The target is a NUDIX hydrolase from Actinomycetes.

Target sequence: MTNLRGNPCDNTSVGVLITDPAGRLLLLRRATAPVGMAPVAGHVDDHGTPADAARREVTEEVGLTVRTLDPVADGWRPNACRRRPGPRGTGHHWFVYRAAVTGAVRADPEAAHEVGWYTPDEVRDLADRTVAHARGHVGAERFAEAPGIEPVWLRFLHDLALVDTATADLAAVDALAAGRPPRPRA

Starting minibinder sequence: QKLKFKFKGKKLNKKFKKEVIKEVSEEQIEWIEENVPDFESVSEEVEEAKEWFKYNVQLFIFGSTDLDEIEEYVVYRTDLFREEVEEYVEENR

The predicted pose of the binder on its target:
Amino acid sequence: MTNLRGNPCDNTSVGVLITDPAGRLLLLRRATAPVGMAPVAGHVDDHGTPADAARREVTEEVGLTVRTLDPVADGWRPNACRRRPGPRGTGHHWFVYRAAVTGAVRADPEAAHEVGWYTPDEVRDLADRTVAHARGHVGAERFAEAPGIEPVWLRFLHDLALVDTATADLAAVDALAAGRPPRPRA
Amino acid sequence: QKLKFKFKGKKLNKKFKKEVIKEVSEEQIEWIEENVPDFESVSEEVEEAKEWFKYNVQLFIFGSTDLDEIEEYVVYRTDLFREEVEEYVEENR
Repeated sequence: MTNLRGNPCDNTSVGVLITDPAGRLLLLRRATAPVGMAPVAGHVDDHGTPADAARREVTEEVGLTVRTLDPVADGWRPNACRRRPGPRGTGHHWFVYRAAVTGAVRADPEAAHEVGWYTPDEVRDLADRTVAHARGHVGAERFAEAPGIEPVWLRFLHDLALVDTATADLAAVDALAAGRPPRPRA
Repeated sequence: QKLKFKFKGKKLNKKFKKEVIKEVSEEQIEWIEENVPDFESVSEEVEEAKEWFKYNVQLFIFGSTDLDEIEEYVVYRTDLFREEVEEYVEENR
């Protein structure tokens, strides 16, 4: 109900990293902009603290119950949003958590076209798709139909040492995260 | 500033998605012709904004399965594009 058309961005988002005992990462194929595979994520809006919002997003998007939340990153990213810009312009202050969860995954189709558990090698393959798109090797149609990691999340996963991406490629990925078209490097 | 393109009653498939992208992009070109009288003074900024509009609209549309969602996003991107262009024009008066 708080996601009505026309709600401005509140410039604050949460993200929740969920792994299983085999070390696979839970990723959603986002049903809304920006396009890509991402962890559970969403605006804080009027959901209380960032931790409250994180618990709520996990339940609403994938039907799991948070047992513990551990903060692992926070900070501003100038990433694009599908909402109109908020009072701080384009971008979000992100609160990123690692969560221990219980329950069985039940995807909310309004949040995700697909949800799945991805091995570290599969995450690397998805990151490679994002880099290929950022460098102009894969066009917008192909990327939207078979996406890689959502660009802002590739930056987070790299910074948290969950994927390794070259510095020059990360700059191109950051530009994609801001909503800029791919520009092949000369 | 409402789109002329009509979404209601349309079947969502790849042909329609390509039609939407083409038609809504052309609507921005028409809007520029009507609303940017000194185009040469802002032409680089406007061309960049057109590229960003088309890119983001393409990316969202090809990844979506919901016609209402597509229309809402296209209206949002149109408002953003036109606001950005109007700012460039005002800054260069």

All structures and binding outcomes described here were predicted by computation, and none was measured.

The first variant combined K18V in the binder's first helix with Q58N in its second. K18 had only grazed the target's E141, and Q58 the target's A140. Predicted binding was sharply reduced, and the variant could not be placed on the target with confidence. Such light contacts did not explain so large a loss. Valine and asparagine both favor helices less than the residues they replaced, which may have mattered, but the pair could not be judged separately. The starting design remained the running best.

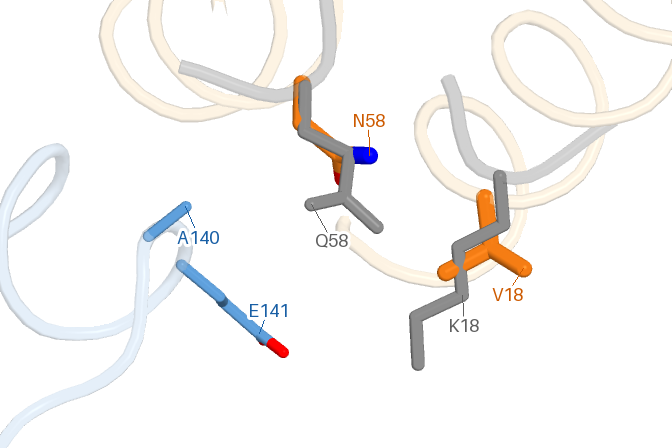
K18V and Q58N near target residues A140 and E141, with old side chains in gray, new ones in orange and the target's residues in blue. Here and below, any dashes link polar atoms that lie close in one sampled model; the discussion ignores those that don't recur across predictions.

E83Q, in the binder's third helix, neutralized a glutamate that formed a salt bridge with the target's R84. Predicted binding was essentially unchanged, and the substitution was not kept. The glutamine made no lasting contact with the target, so the bridge had probably contributed little, as is common for charge pairs exposed to water.

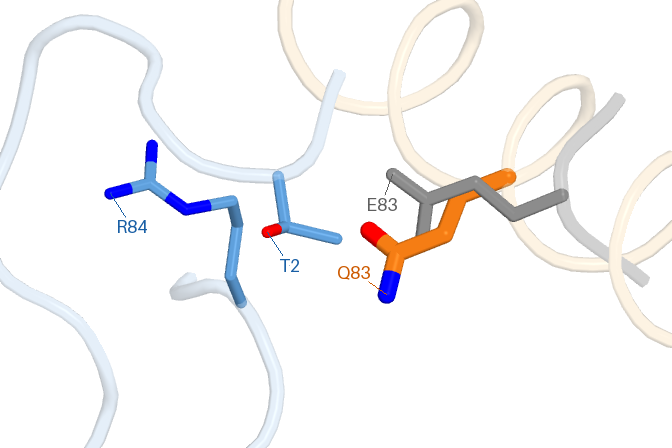
E83Q with target residues T2 and R84.

G63A added a methyl group in the second helix, where the glycine lay at the edge of contact with the target's R29, H113 and A144. This substitution was predicted to stabilize the complex, and the variant became the running best. The alanine packed against the target's V35 and A144, and its backbone formed a hydrogen bond with the target's H113. Elsewhere, the binder's E51 lost its salt bridge to the target's R183. The methyl group likely filled a small nonpolar gap, and alanine may also have steadied the helix better than flexible glycine.

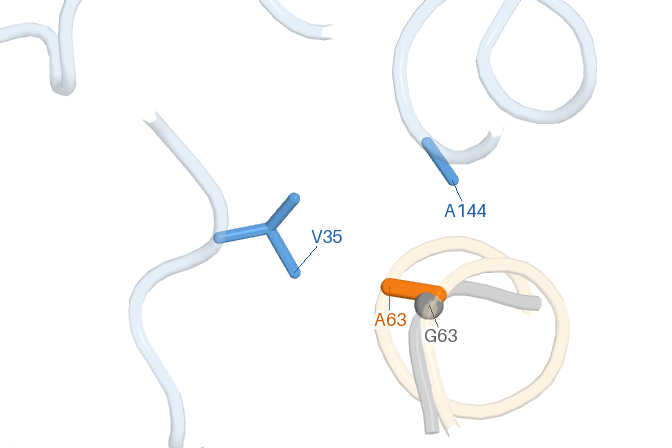
G63A with target residues V35 and A144.

Next, E69K reversed a charge in the third helix, at a glutamate that only brushed the target's A31. Predicted binding improved. The lysine reached the target's E110, forming both a salt bridge and a hydrogen bond to its backbone. A long, positive side chain plausibly suited this acidic loop residue better than a negative one did. The running best now carried G63A and E69K.

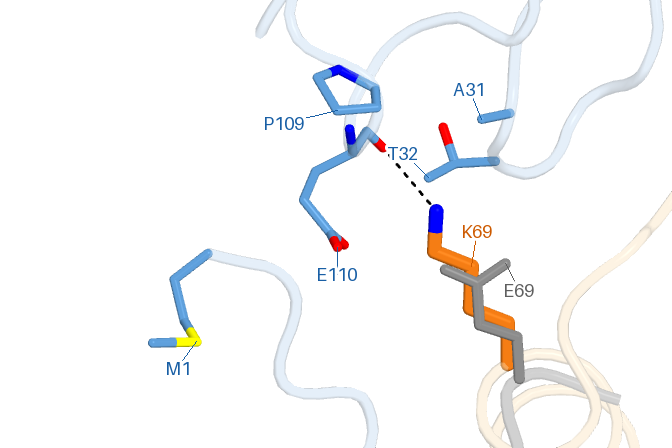
E69K with target residues A31, T32, P109 and E110.

K18R and E51W were then tried together. The binder's K18 had slight contact with the target's E141, while E51, in the second helix, rested against the target's P181. The pair was predicted to destabilize the complex severely and was dropped. R18 formed a salt bridge with E141, but W51 did no more than skim the target's P184. The binder's Y55 lost its packing against the target's R180 and P182, and the binder's K14 its packing against E141, although the binder's L80 gained contact with the target's R84. The bulky tryptophan may have disturbed the fit around Y55, but this variant alone could not establish that.

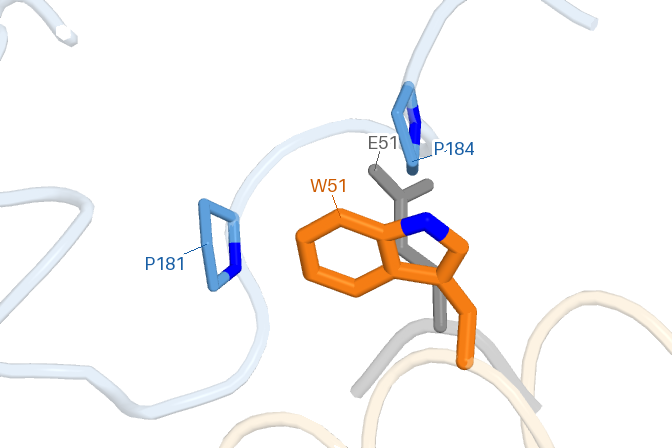
E51W with target residues P181 and P184.

The following variant made K18R alone, again replacing the lysine that grazed the target's E141. It left predicted binding about the same and was not kept. The salt bridge to E141 reappeared, and the binder's K14 again stopped packing on that residue, so one contact may simply have been traded for another. This also pointed to E51W, alone or in combination with K18R, as the source of the previous loss.

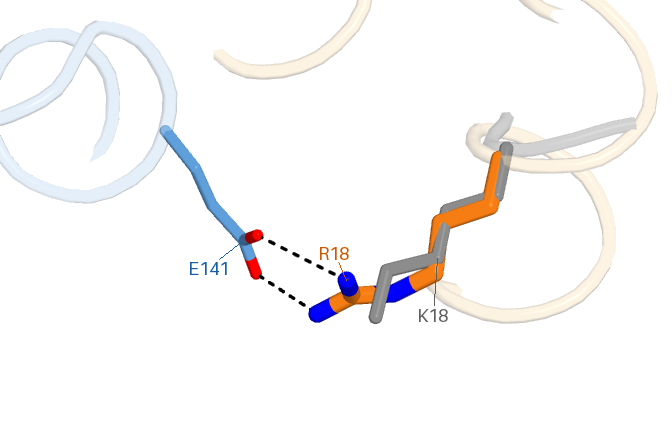
K18R with target residue E141.

K18F was paired with Y55F. Whereas K18 hardly met the target's E141, Y55 in the second helix formed a hydrogen bond with the target's H133 and packed against H133, A140, R180, P181 and P182. Predicted binding fell steeply, no reliable binding pose emerged, and the running best stood. Phenylalanine retains the ring but lacks tyrosine's hydroxyl, so loss of the hydrogen bond was a plausible cause. A large nonpolar group at position 18 could also have contributed.

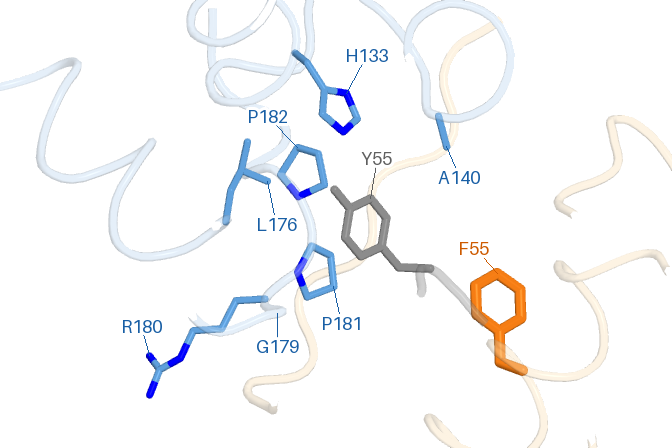
Y55F, laid onto the earlier design's pose, with target residues H133, A140 and G179 through P182.

Y73R replaced a third-helix tyrosine that packed on the target's A33. The complex was predicted to be much less stable, and the variant was set aside. The arginine made only glancing contact with the target's A31 and T32. The binder also lost the packing of F60 on the target's T32, the packing of Y76 on the target's R82, and the hydrogen bond from K69 to the target's E110 backbone, while its L80 picked up the target's R84. A flat aromatic ring probably fitted this small, uncharged loop surface better than a flexible charged chain, and helped keep neighboring contacts in place.

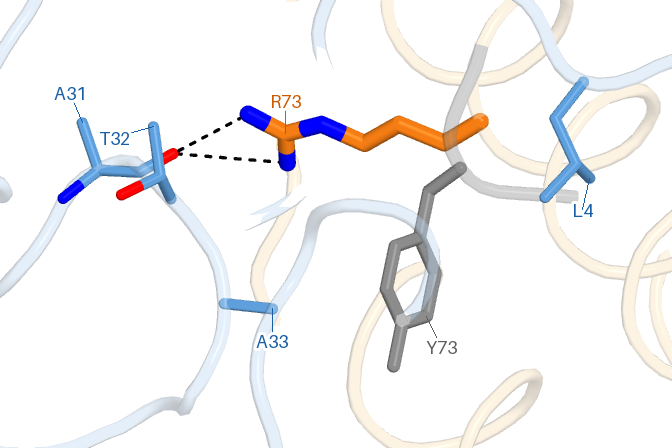
Y73R with target residues A31, T32 and A33.

E72I and V75T both altered the third helix. E72 lightly touched the target's L4, and V75 had no consistent partner on the target. Predicted binding hardly moved, and neither substitution was retained. Neither new side chain engaged the target steadily, suggesting that both positions lay at the margin of the interface.

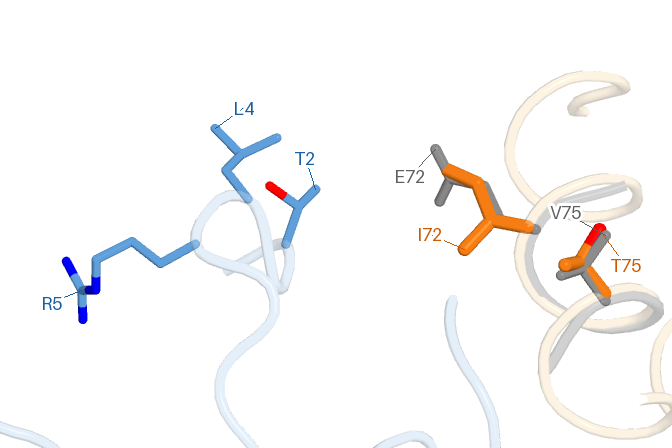
E72I and V75T with target residues T2, L4 and R5.

E72R put a positive charge in place of the same glutamate beside the target's L4. Again, predicted binding was about unchanged and the running best stayed. The arginine just reached the target's R5, and the binder's K69 gained a hydrogen bond to the backbone of the target's A31. With acidic, nonpolar and basic residues all faring alike, position 72 appeared to matter little in this design.

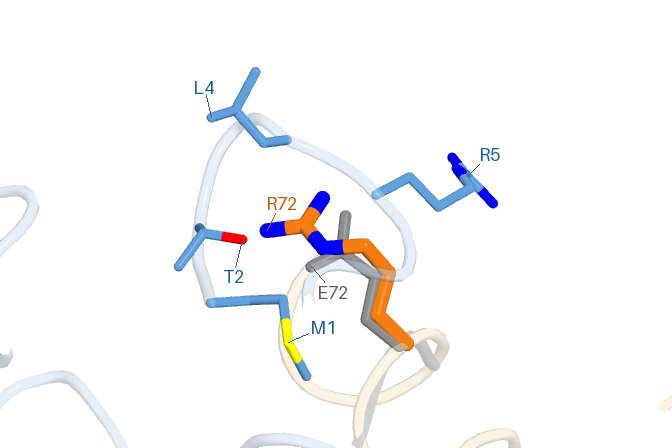
E72R with target residues L4 and R5.

A63F enlarged the alanine that packed on the target's V35 and A144 and bonded through its backbone to the target's H113. Predicted binding was reduced, so alanine stayed. The phenylalanine actually touched more of the target, packing on R29, R30, V35, G36, A144 and P147, and its backbone hydrogen bond moved to R29. The binder's T65 exchanged packing for a hydrogen bond with H113. The binder's K69 gained packing on the target's A31 but lost its bond to the target's E110 backbone, and the binder's K14 stopped packing on the target's E141. The ring was probably too large to fit without shifting its surroundings, so broader contact did not mean a better fit.

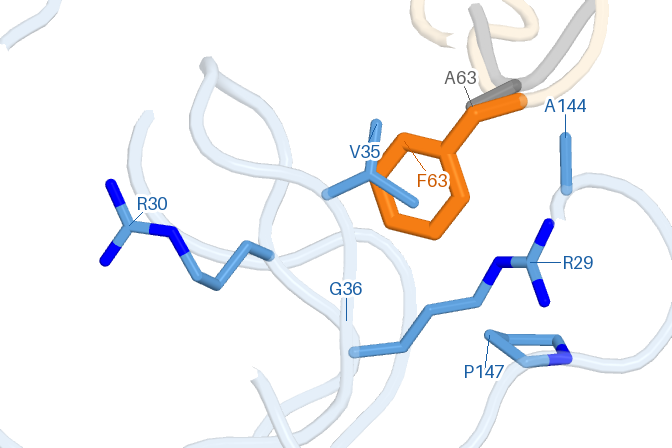
A63F with target residues R29, R30, V35, G36, A144 and P147.

Q58L and F60V changed the second helix, where Q58 now packed on the target's A140 and F60 on the target's T32 and A33. Together they were predicted to destabilize the complex greatly, and both were discarded. L58 kept contact with A140 and added the target's E141, but V60 scarcely reached the target's A33 and V35. The binder's W52 gained packing on the target's G179, while the binder's K14 lost its packing on E141. Shrinking the ring at position 60 likely left the loop poorly covered, although a cost from Q58L could not be excluded.

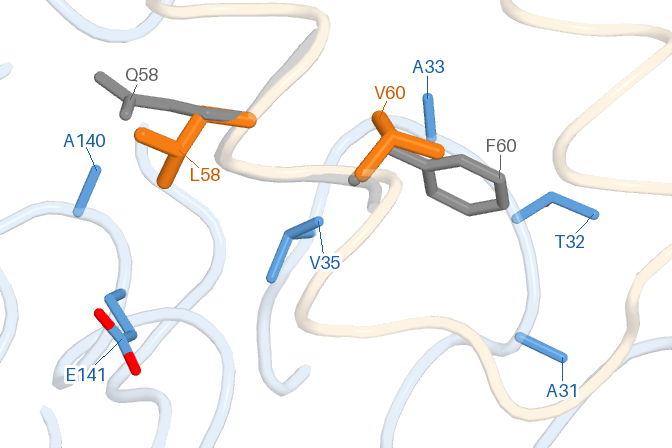
Q58L and F60V with target residues T32, A33, V35, A140 and E141.

Another variant combined W52T with K69E. W52, in the second helix, lay against the target's R180 and P181, and K69 held the target's E110 through a salt bridge and a hydrogen bond. There was no clear change in predicted binding, and the running best kept both residues. T52 only brushed the target's G179 and P181, E69 returned to faint contact with the target's A31, and the binder's Q58 lost its packing on the target's A140. The contacts did not explain this tolerance, given the earlier gain from E69K. Either W52T offset the reversal, or the lysine's benefit depended on its context.

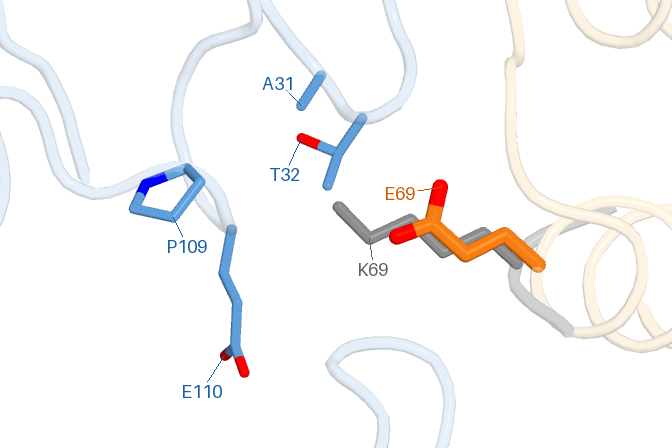
K69E with target residues A31, T32, P109 and E110.

Y55H introduced a smaller, more polar ring in place of the tyrosine that bonded to the target's H133 and nestled among its A140, R180, P181 and P182. A large drop in predicted binding followed, and tyrosine was retained. Of those partners, the histidine kept only the two prolines. New packing of the binder's W52 on the target's G179, and of its L59 on the target's F143, did not compensate. Consistent with the variant containing Y55F, this site seemed to need both tyrosine's reach and its hydroxyl.

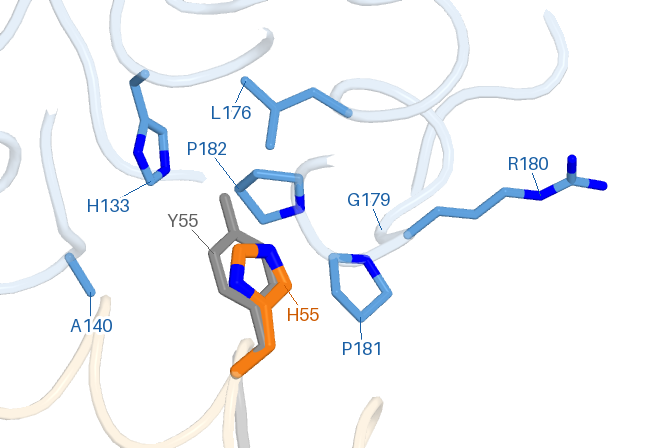
Y55H with target residues H133, A140 and G179 through P182.

V75E placed a negative charge at a third-helix position with no regular target contact. Predicted binding was unaffected, and the substitution was not adopted. Like valine and threonine before it, glutamate found no steady partner, probably because this position did not face the target closely enough.

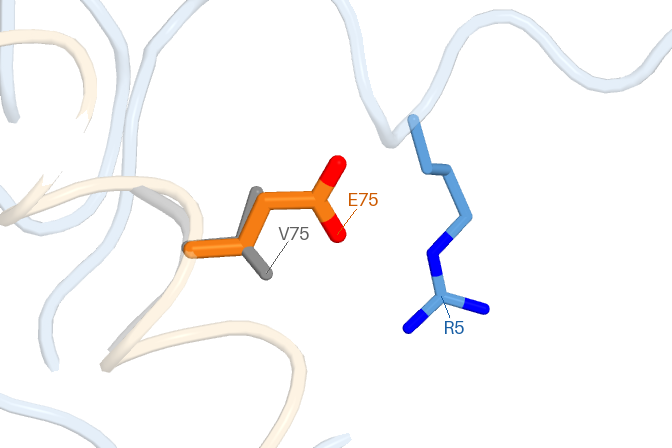
V75E with target residue R5.

A63K brought a long, charged side chain to the alanine's site beside the target's V35, A144 and H113. Predicted binding was drastically reduced, with no dependable pose for the complex, and the running best was unchanged. Lysine was likely too large for the gap and too costly to shield from water, especially near the target's positive R29. Of the four residues compared here, alanine appeared to fill the space without crowding it.

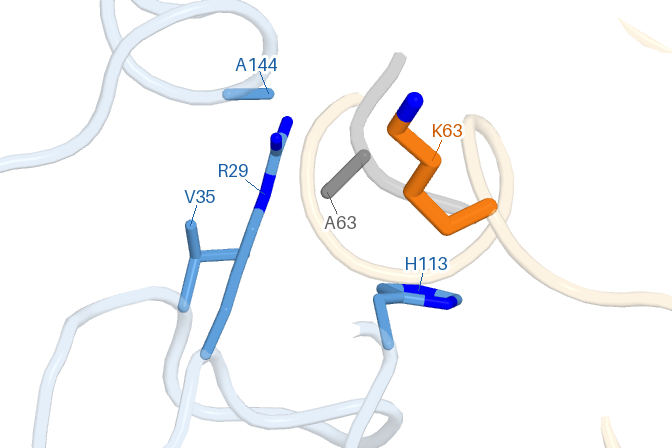
A63K with target residues R29, V35, H113 and A144.

T65N, in the loop between the second and third helices, was combined with Y76D in the third helix. T65 packed on the target's H113. Y76 formed hydrogen bonds to the backbone of the target's C81 and R83, and packed along its R82, R83 and R84. The pair was predicted to stabilize the complex and became the running best. N65 retained only slight contact with H113, while D76 packed against the target's R5 and formed a salt bridge with it. The binder's R77 now packed on R82 and bonded to its backbone. The binder's W52 gained contact with the target's G179, and its L80 lost contact with the target's P85. An acidic residue plausibly suited this arginine-rich region, with R77 taking over part of the tyrosine's role, but neither substitution was tested alone.

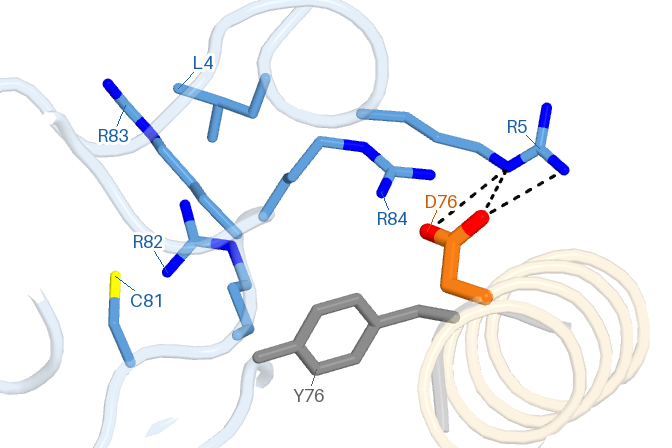
Y76D with target residues R5 and C81 through R84.

That variant was the best overall. It carried G63A, T65N, E69K and Y76D, had a confidently modelled interface, and was predicted to bind far better than the starting design.

Final sequence: QKLKFKFKGKKLNKKFKKEVIKEVSEEQIEWIEENVPDFESVSEEVEEAKEWFKYNVQLFIFASNDLDKIEEYVVDRTDLFREEVEEYVEENR

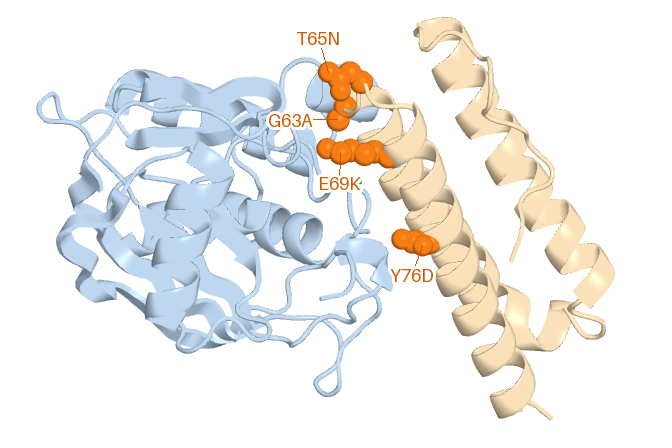
The final complex, with the target in pale blue, the binder in pale orange and the side chains that differ from the start as orange spheres.

For this target, the predictions favored a closely fitted core on the binder's second and third helices. They favored tyrosine at 55, bonded to the target's H133 and packed against its R180 to P182, and a small nonpolar alanine at 63, against the target's V35 and A144. Aromatic rings at 73 and probably 60 suited the target's loop around T32 and A33. The binder's L59 also packed in this core, though it was never varied.

Around the core, the predictions favored lysine at 69 facing the target's E110, with some doubt about its importance, and aspartate at 76 facing the target's R5, supported only together with N65. Binder positions 72, 75 and 83 tolerated the substitutions tried, and new or lost salt bridges did not always alter predicted binding. The changes to avoid, on these predictions, were large side chains at 63, replacement of Y55, arginine at 73 and, on the weaker evidence of paired substitutions, valine at 60, tryptophan at 51 and the combination of K18V with Q58N.